The target is a Pseudomonas response regulator, or possibly one domain of it: MTEHKVAILLIEDDIATQILVRDVLECSGYTCTTVGSAEAGMRLLEAFKPALILLDINLPGMDGVTAARQLKSAPQTRSIKLIGMSAHALINEISQIETADFDDFITKPFSYKALLQVVEAQLAKS

The starting binder is a 114-residue nanobody, numbered sequentially rather than by an antibody scheme: QVQLQESGGGLVQAGGSLRLSCAASGSISDINNMGWYRQAPGKQREFVAISLPTEDEYAGSVKGRFTISRDNAKNTVYLQMNSLEPEDTAVYYCNVMDSRDEYWGQGTQVTVSA

The predicted pose of the binder on its target:
């Protein structure tokens, strides 16, 4: 029987960030499913309910702000913890407009400790 | 360029079985997720089954009758469809997600006669 691990979804188009985040989370005992676009993430969430979503704000196609709004408006996904990932300059803009759609943020670049601290804090609030 | 080659559709009597396959090739990075969706005439496309790294998920209407599997060495996903019903008639589409985006097959027709 495979050990049940807490599942995290990463929506991030940058491959280096995908590898970093997946490696860090899996080494800490989480599973990490990755997709490269908000559209792919929405598709996956039709069948899969992670405990937490890490969402890059700056995505091609549907941006992360729009995705966050859609996730929080839908009954199936509104309860899933949502952490935004963004460069410092974008976080300032987000904090003025869209704080209600995210449960927390992490600033790029981030250390593995910073990533784990934010993830663990949000999962503890469940 | 990412190319998806679907096969295995066709006509079958109710109660019968079919096995669909979808092979991904081309400029595709590590495949994260592979799955199947379907669209019946006049209806919206709906989820059927998906293979995730941790587990497989199924739509309630096919659970217990359909089985998804994958061969990562061949970048191929399969859908074993047993106990087929006329309501399973649809065009079945392969959906593959790599590190960059999602990709769709052209669709394969499955027709289940009473």
């Amino acid at each position: 029987m495979t050990e049940h691990k807490v599942a995290i979804l990463l929506i991030e188009d940058d491959i280096a960030t995908q590898i970093l985040v997946r490696d860090v989370l899996e080494c800490s005992g989480y599973t990490c499913t990755t997709v490269g676009s908000a559209e792919a993430g929405m598709r996956l969430l039709e069948a899969f309910k992670p405990a937490l979503i890490l969402l890059d704000i700056n995505l091609p196609g549907m941006d992360g702000v729009t995705a966050a709004r859609q996730l929080k408006s839908a009954p199936q996904t509104r309860s899933i913890k949502l952490i935004g990932m963004s460069a410092h300059a974008l976080i300032n803009e987000i904090s003025q407009i869209e704080t209600a759609d995210f449960d927390d943020f992490i600033t790029k670049p981030f250390s593995y400790k910073a990533l784990l601290q934010v993830v663990e804090a949000q999962l503890a609030k469940s | 360029q990412v190319q998806l080659q679907e096969s295995g559709g066709g006509l079958v009597q109710a109660g019968g079985s079919l096995r669909l396959s979808c092979a991904a090739s081309g400029s595709i990075s590590d495949i994260n997720n592979m799955g199947w969706y379907r669209q019946a005439p006049g209806k919206q496309r709906e989820f059927v089954a998906i293979s995730l790294p941790t587990e497989d998920e199924y739509a309630g209407s096919v659970k217990g009758r359909f089985t998804i599997s994958r061969d990562n060495a061949k970048n191929t996903v399969y859908l074993q469809m047993n106990s087929l019903e006329p309501e399973d008639t649809a065009v079945y589409y392969c959906n593959v997600m790599d590190s960059r985006d999602e990709y769709w097959g052209q669709g394969t027709q499955v027709t289940v006669s009473a």

The target site combines a helical stretch bearing I15, Q18, R22 and E26, a strand running from T31 to V35, and a helix bearing A40, R43, L44 and A47, with F48 just beyond. All structures and changes in binding described here are predictions, not measurements. Each variant edits the template, the best binder so far, and is compared with it.

Problem. How does the starting design respond to I50->V in CDR2 together with N95->Y, D98->E and D101->Y in CDR3?

Solution. The variant underperforms badly in silico, and no reliable binding pose emerges. In the template, I50 rests against target A47, N95 and D101 graze target R43 and S37, and D98 has no steady partner. Two new aromatic rings may crowd the interface, but no edit can be singled out.

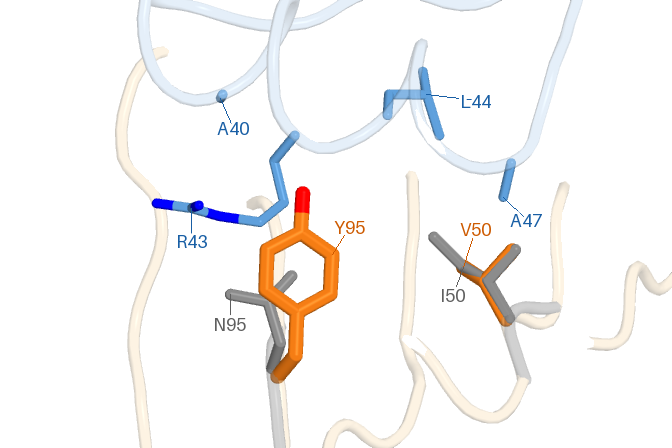
N95->Y and I50->V overlaid on the template's pose near target A40, R43, L44 and A47, with old side chains gray, new ones orange and target residues blue. In every panel, a dashed line is a polar contact in that particular model; the text counts only contacts that most of the models share.

Problem. What follows from N33->D in CDR1?

Solution. It is predicted to destabilize the complex severely, leaving the pose uncertain. N33 lightly touches target T33, T34, V35 and L44. Aspartate is similar in size, so the likely trouble is a charge in a sheltered spot, or the loss of the amide's hydrogen-bond donor.

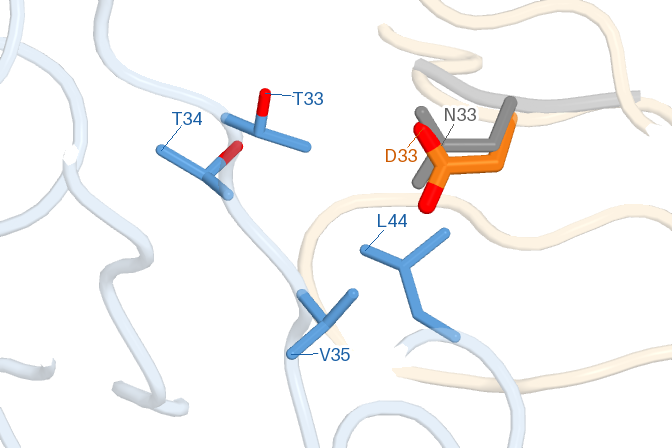
N33->D overlaid on the template's pose beside target T33, T34, V35 and L44.

Problem. What does M97->D do in CDR3?

Solution. This variant falls far below the template in silico and has no dependable pose. M97 lies against target A40, R43 and L44. Although aspartate could in principle pair with arginine, this patch appears to need methionine's long, nonpolar chain.

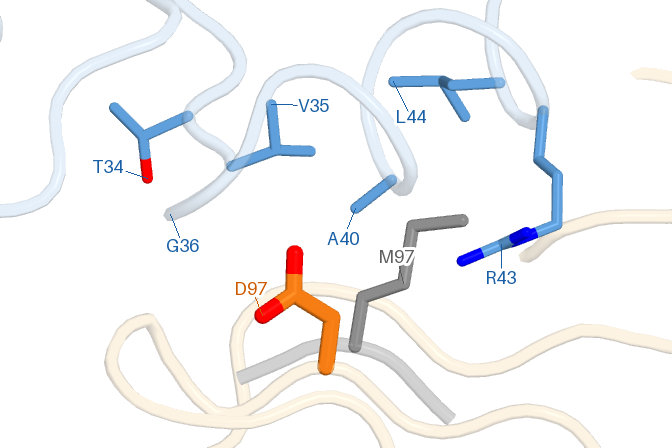
M97->D with target A40, R43 and L44.

Problem. How do N32->S in CDR1, E57->L in CDR2, and S99->R and R100->Y in CDR3 fare together?

Solution. They are predicted to destabilize the complex greatly, and its geometry becomes unclear. Template N32 hydrogen-bonds to target R22 and T34, and the S99 backbone to target Q18, while E57 and R100 make only glancing contacts. Disturbing those bonds could matter, but the four effects cannot be separated.

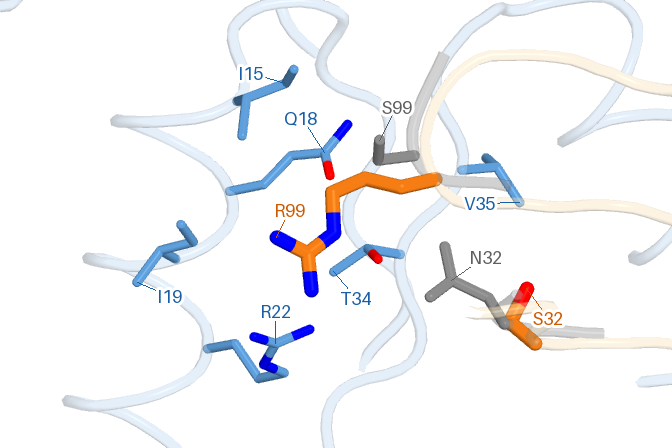
S99->R and N32->S near target I15, Q18, R22 and T34.

Problem. What is the effect of E102->Q in CDR3?

Solution. The variant strongly underperforms in silico, with no trustworthy pose. E102 sits against target A40 and forms a salt bridge with target R43. Glutamine keeps the shape but drops the charge, which suggests that the ion pair is an anchor.

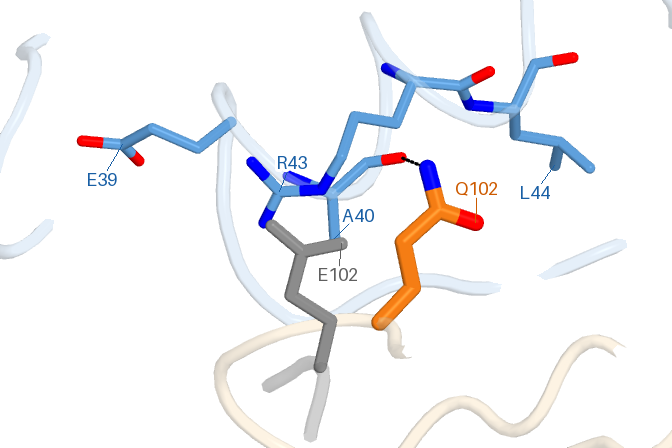
E102->Q beside target A40 and R43.

Problem. What about the same substitution in CDR2, E55->Q?

Solution. It outperforms the template in silico and is carried forward. E55 has no steady target contact, whereas Q55 brushes target H4 and F48. A neutral amide may be easier to place beside an aromatic ring, though such faint contacts explain little.

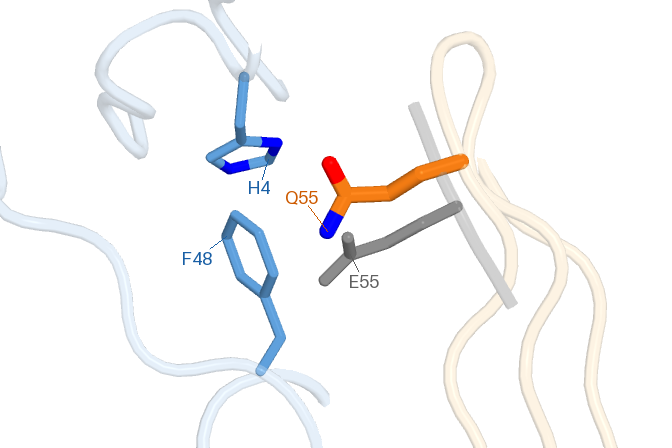
E55->Q near target H4 and F48.

Problem. Does S99->P in CDR3 alter the predicted binding?

Solution. The prediction is essentially unchanged, so the template stands. Both residues touch target I15 and hydrogen-bond to target Q18 through the backbone. That bond needs no serine hydroxyl, and the loop seems to accommodate proline's ring.

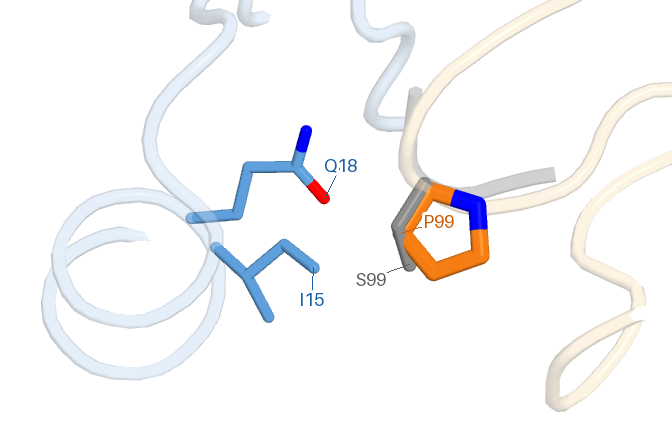
S99->P with target I15 and Q18.

Problem. How does R100->K in CDR3 compare?

Solution. It roughly ties in silico and is not adopted. R100 skims target I15, G36 and S37, while K100 settles against I15 and hydrogen-bonds to the backbone of target D13. The charge is preserved, and the closer contacts bring no evident benefit.

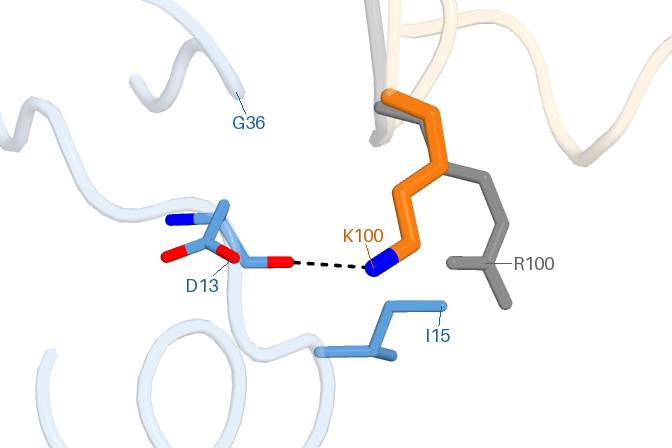
R100->K near target D13, I15 and G36.

Problem. What comes of E57->M in CDR2?

Solution. The edit is predicted to destabilize the complex and is dropped. E57 only grazes target A47 and F48, whereas M57 packs against F48. Methionine on an aromatic ring is usually favorable, so the contacts do not explain this loss.

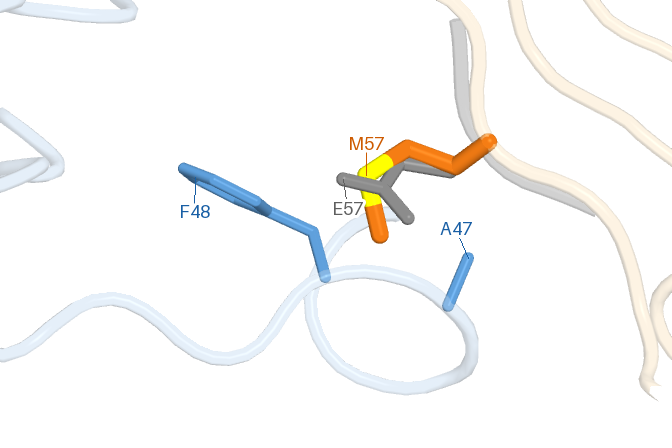
E57->M beside target A47 and F48.

Problem. What does N33->Y do in CDR1?

Solution. It underperforms by a wide margin in silico, and the pose is unresolved. Tyrosine probably cannot fit where asparagine meets target T33 to V35 and L44. Taken with the aspartate result, this suggests that the position needs a compact, neutral side chain.

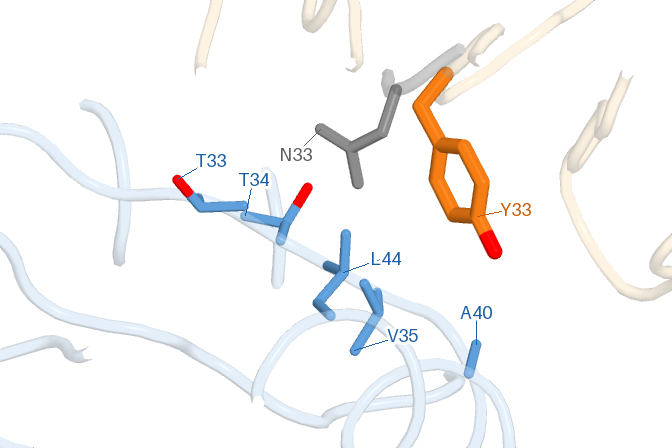
N33->Y among target T33, T34, V35 and L44.

Problem. How does the template respond to N33->D in CDR1, T54->W in CDR2, and N95->T and S99->R in CDR3?

Solution. The set is predicted to destabilize the complex sharply, with no credible pose. Template T54 and N95 lightly touch target T31 and R43, and S99 meets target I15 and Q18. N33->D was very damaging alone and may suffice here, so little can be learned about the other edits.

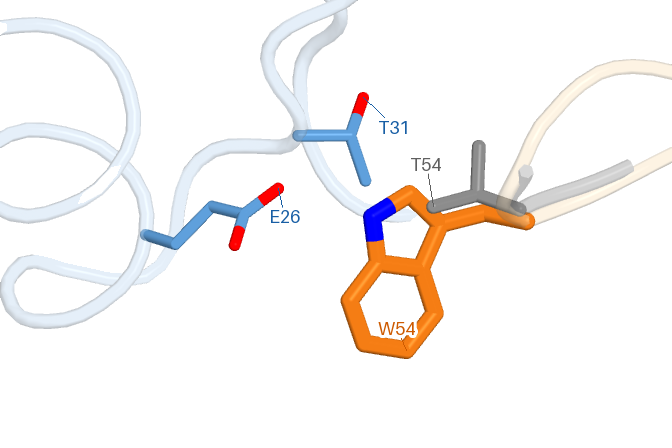
T54->W overlaid on the template's pose near target E26 and T31.

Problem. What results from N32->F in CDR1 with L52->Q in CDR2?

Solution. In silico the pair underperforms heavily and yields no clear pose. Phenylalanine cannot reproduce N32's hydrogen bonds to target T34, and glutamine puts a polar group where L52 leans on target F48. Either or both could be responsible.

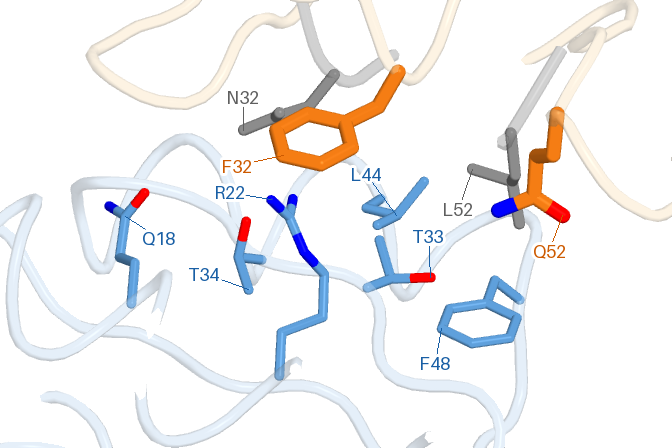
N32->F and L52->Q with target T34, L44 and F48.

Problem. What is the effect of I50->A in CDR2?

Solution. The variant is about level in silico, and the template stays. I50 just reaches target L44 and A47, and alanine retains a faint touch on A47, while binder N33 now packs against L44. Isoleucine's bulk appears dispensable.

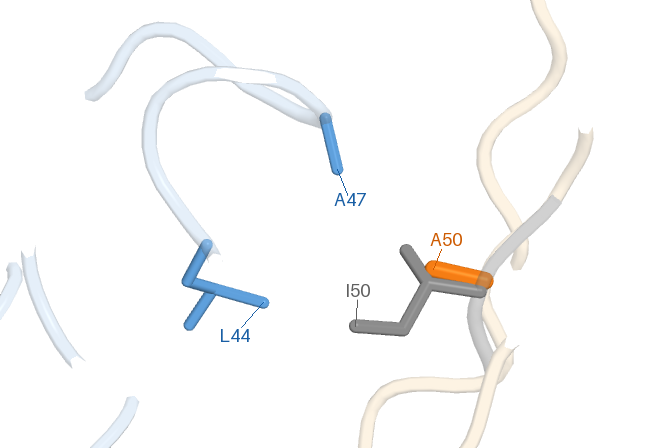
I50->A near target L44 and A47.

Problem. How does L52->Y in CDR2 fare?

Solution. A large destabilization is predicted, and no convincing pose is found. L52 nestles against target F48. Tyrosine might be expected to stack there, but its longer, rigid, polar-tipped side chain probably does not fit leucine's space.

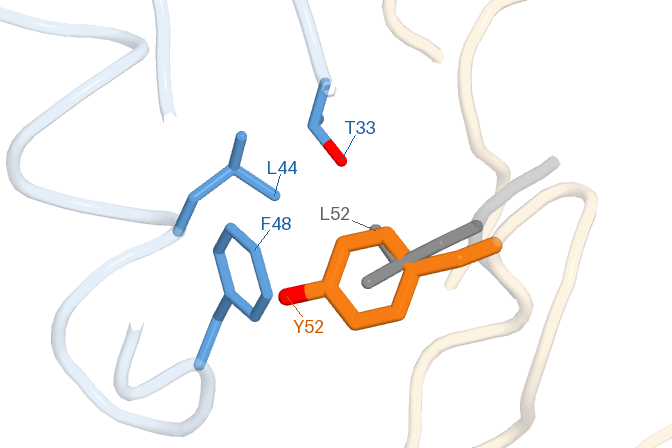
L52->Y among target T33, L44 and F48.

Problem. What follows from N32->D in CDR1 with T54->Y in CDR2?

Solution. The pair is predicted to stabilize the complex and enters the template. D32 gives up asparagine's hydrogen bonds to target T34, keeping only a light touch. Where T54 merely grazed target T31, Y54 lies across target E26, T31 and C32 and hydrogen-bonds to E26 and the C32 backbone. A ring tipped with a hydroxyl suits this partly polar surface and plausibly drives the gain, but neither edit is tested alone.

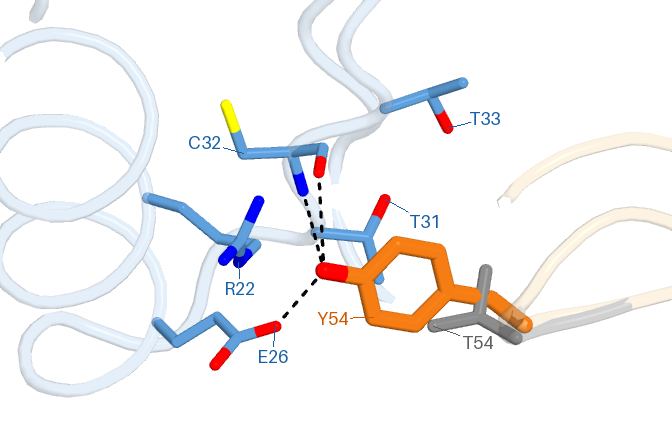
T54->Y with target E26, T31 and C32.

Problem. How do S29->F and D30->R in CDR1 combine with S99->P and R100->K in CDR3?

Solution. The variant outperforms in silico, and all four edits are kept. Positions 29 and 30 previously had no steady partners. Now F29 covers target I15, and R30 hydrogen-bonds to target Q18, despite lying near the like charge of target R22. P99 preserves serine's contacts, including a backbone bond to target G36, and K100 again reaches target D13 and I15. Binder L52 also gains packing on target L44. The CDR3 edits were each neutral earlier, which points toward the CDR1 pair without proving it.

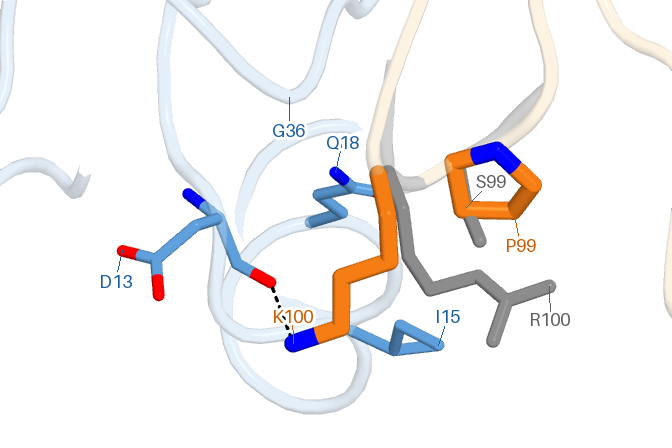
S99->P and R100->K near target D13, I15, Q18 and G36.

Problem. What does I50->N do in CDR2?

Solution. It is predicted to stabilize the complex and joins the template. Isoleucine's packing on target A47 gives way to a slight touch on target L44, and binder R45 loses a salt bridge to target E46. However, binder N33 gains a hydrogen bond to the target T34 backbone, and binder Q55 closes onto target F48. The benefit may come from neighbors settling differently. Since alanine was neutral on an earlier template, smaller size alone seems insufficient.

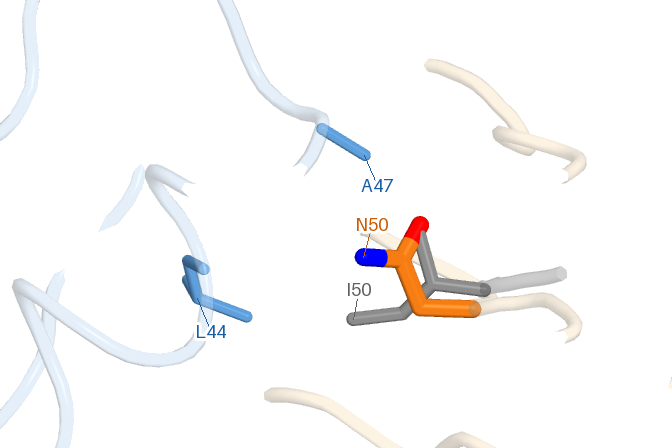
I50->N beside target L44 and A47.

Problem. What comes of P99->R in CDR3?

Solution. The variant underperforms in silico, so proline stays. R99 keeps the contacts with target I15 and Q18 but loses the backbone bond to target G36. Binder R30 also loses its bond to Q18, and binder Y54 its packing on target E26. Serine and proline can both hold the G36 bond, so arginine's bulk or charge may shift the loop and the wider interface.

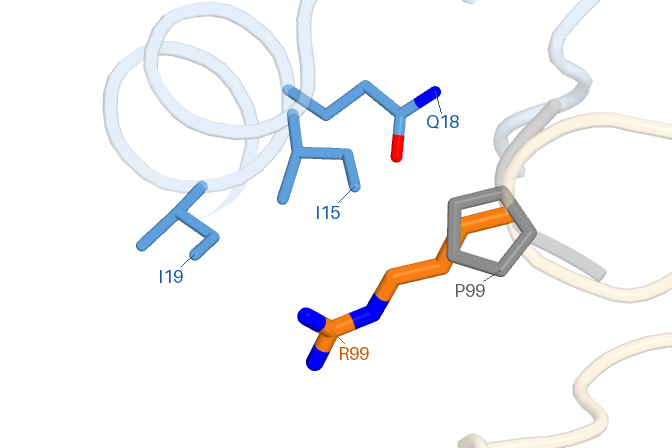
P99->R with target I15, Q18 and I19.

The best design overall carries S29->F, D30->R, N32->D, I50->N, T54->Y, E55->Q, S99->P and R100->K. It far outperforms the starting nanobody in silico, with a confidently modelled interface: QVQLQESGGGLVQAGGSLRLSCAASGSIFRIDNMGWYRQAPGKQREFVANSLPYQDEYAGSVKGRFTISRDNAKNTVYLQMNSLEPEDTAVYYCNVMDPKDEYWGQGTQVTVSA

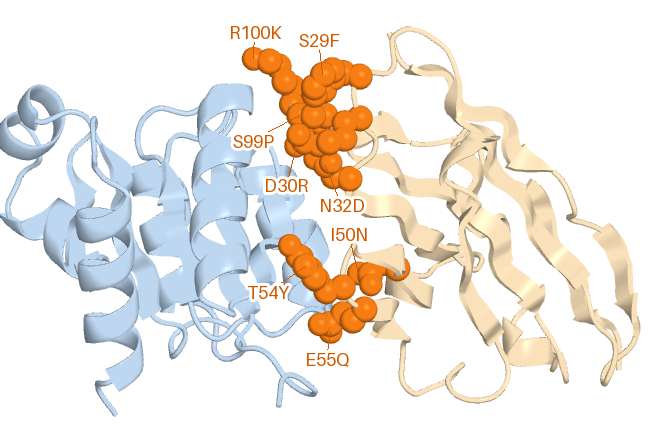
The final complex, with the target pale blue, the binder pale orange and side chains that differ from the start as orange spheres.

The predictions favor a binder that grips the target's A40, R43 and L44 with a long nonpolar residue, M97, and a negative charge, E102, supported by framework Y37 and W104. They favor leucine at binder position 52 against target L44 and F48, and a compact neutral amide at 33 beside the target's strand. Binder F47 covers target A47, while asparagine is preferred at 50, glutamine at 55, and glutamate over methionine at 57.

Toward the other side of the site, the favored binder sets Y54 against target E26, T31 and C32, and D32, hydrogen-bonded in the final model, against target T34. It surrounds target I15 and Q18 with F29, R30, K100 and a small residue at 99. The support for positions 29, 30, 32 and 54 comes only from combined edits.

The predictions argue against aspartate at binder positions 33 and 97, tyrosine at 33 and 52, arginine at 99, and removing the charge at 102.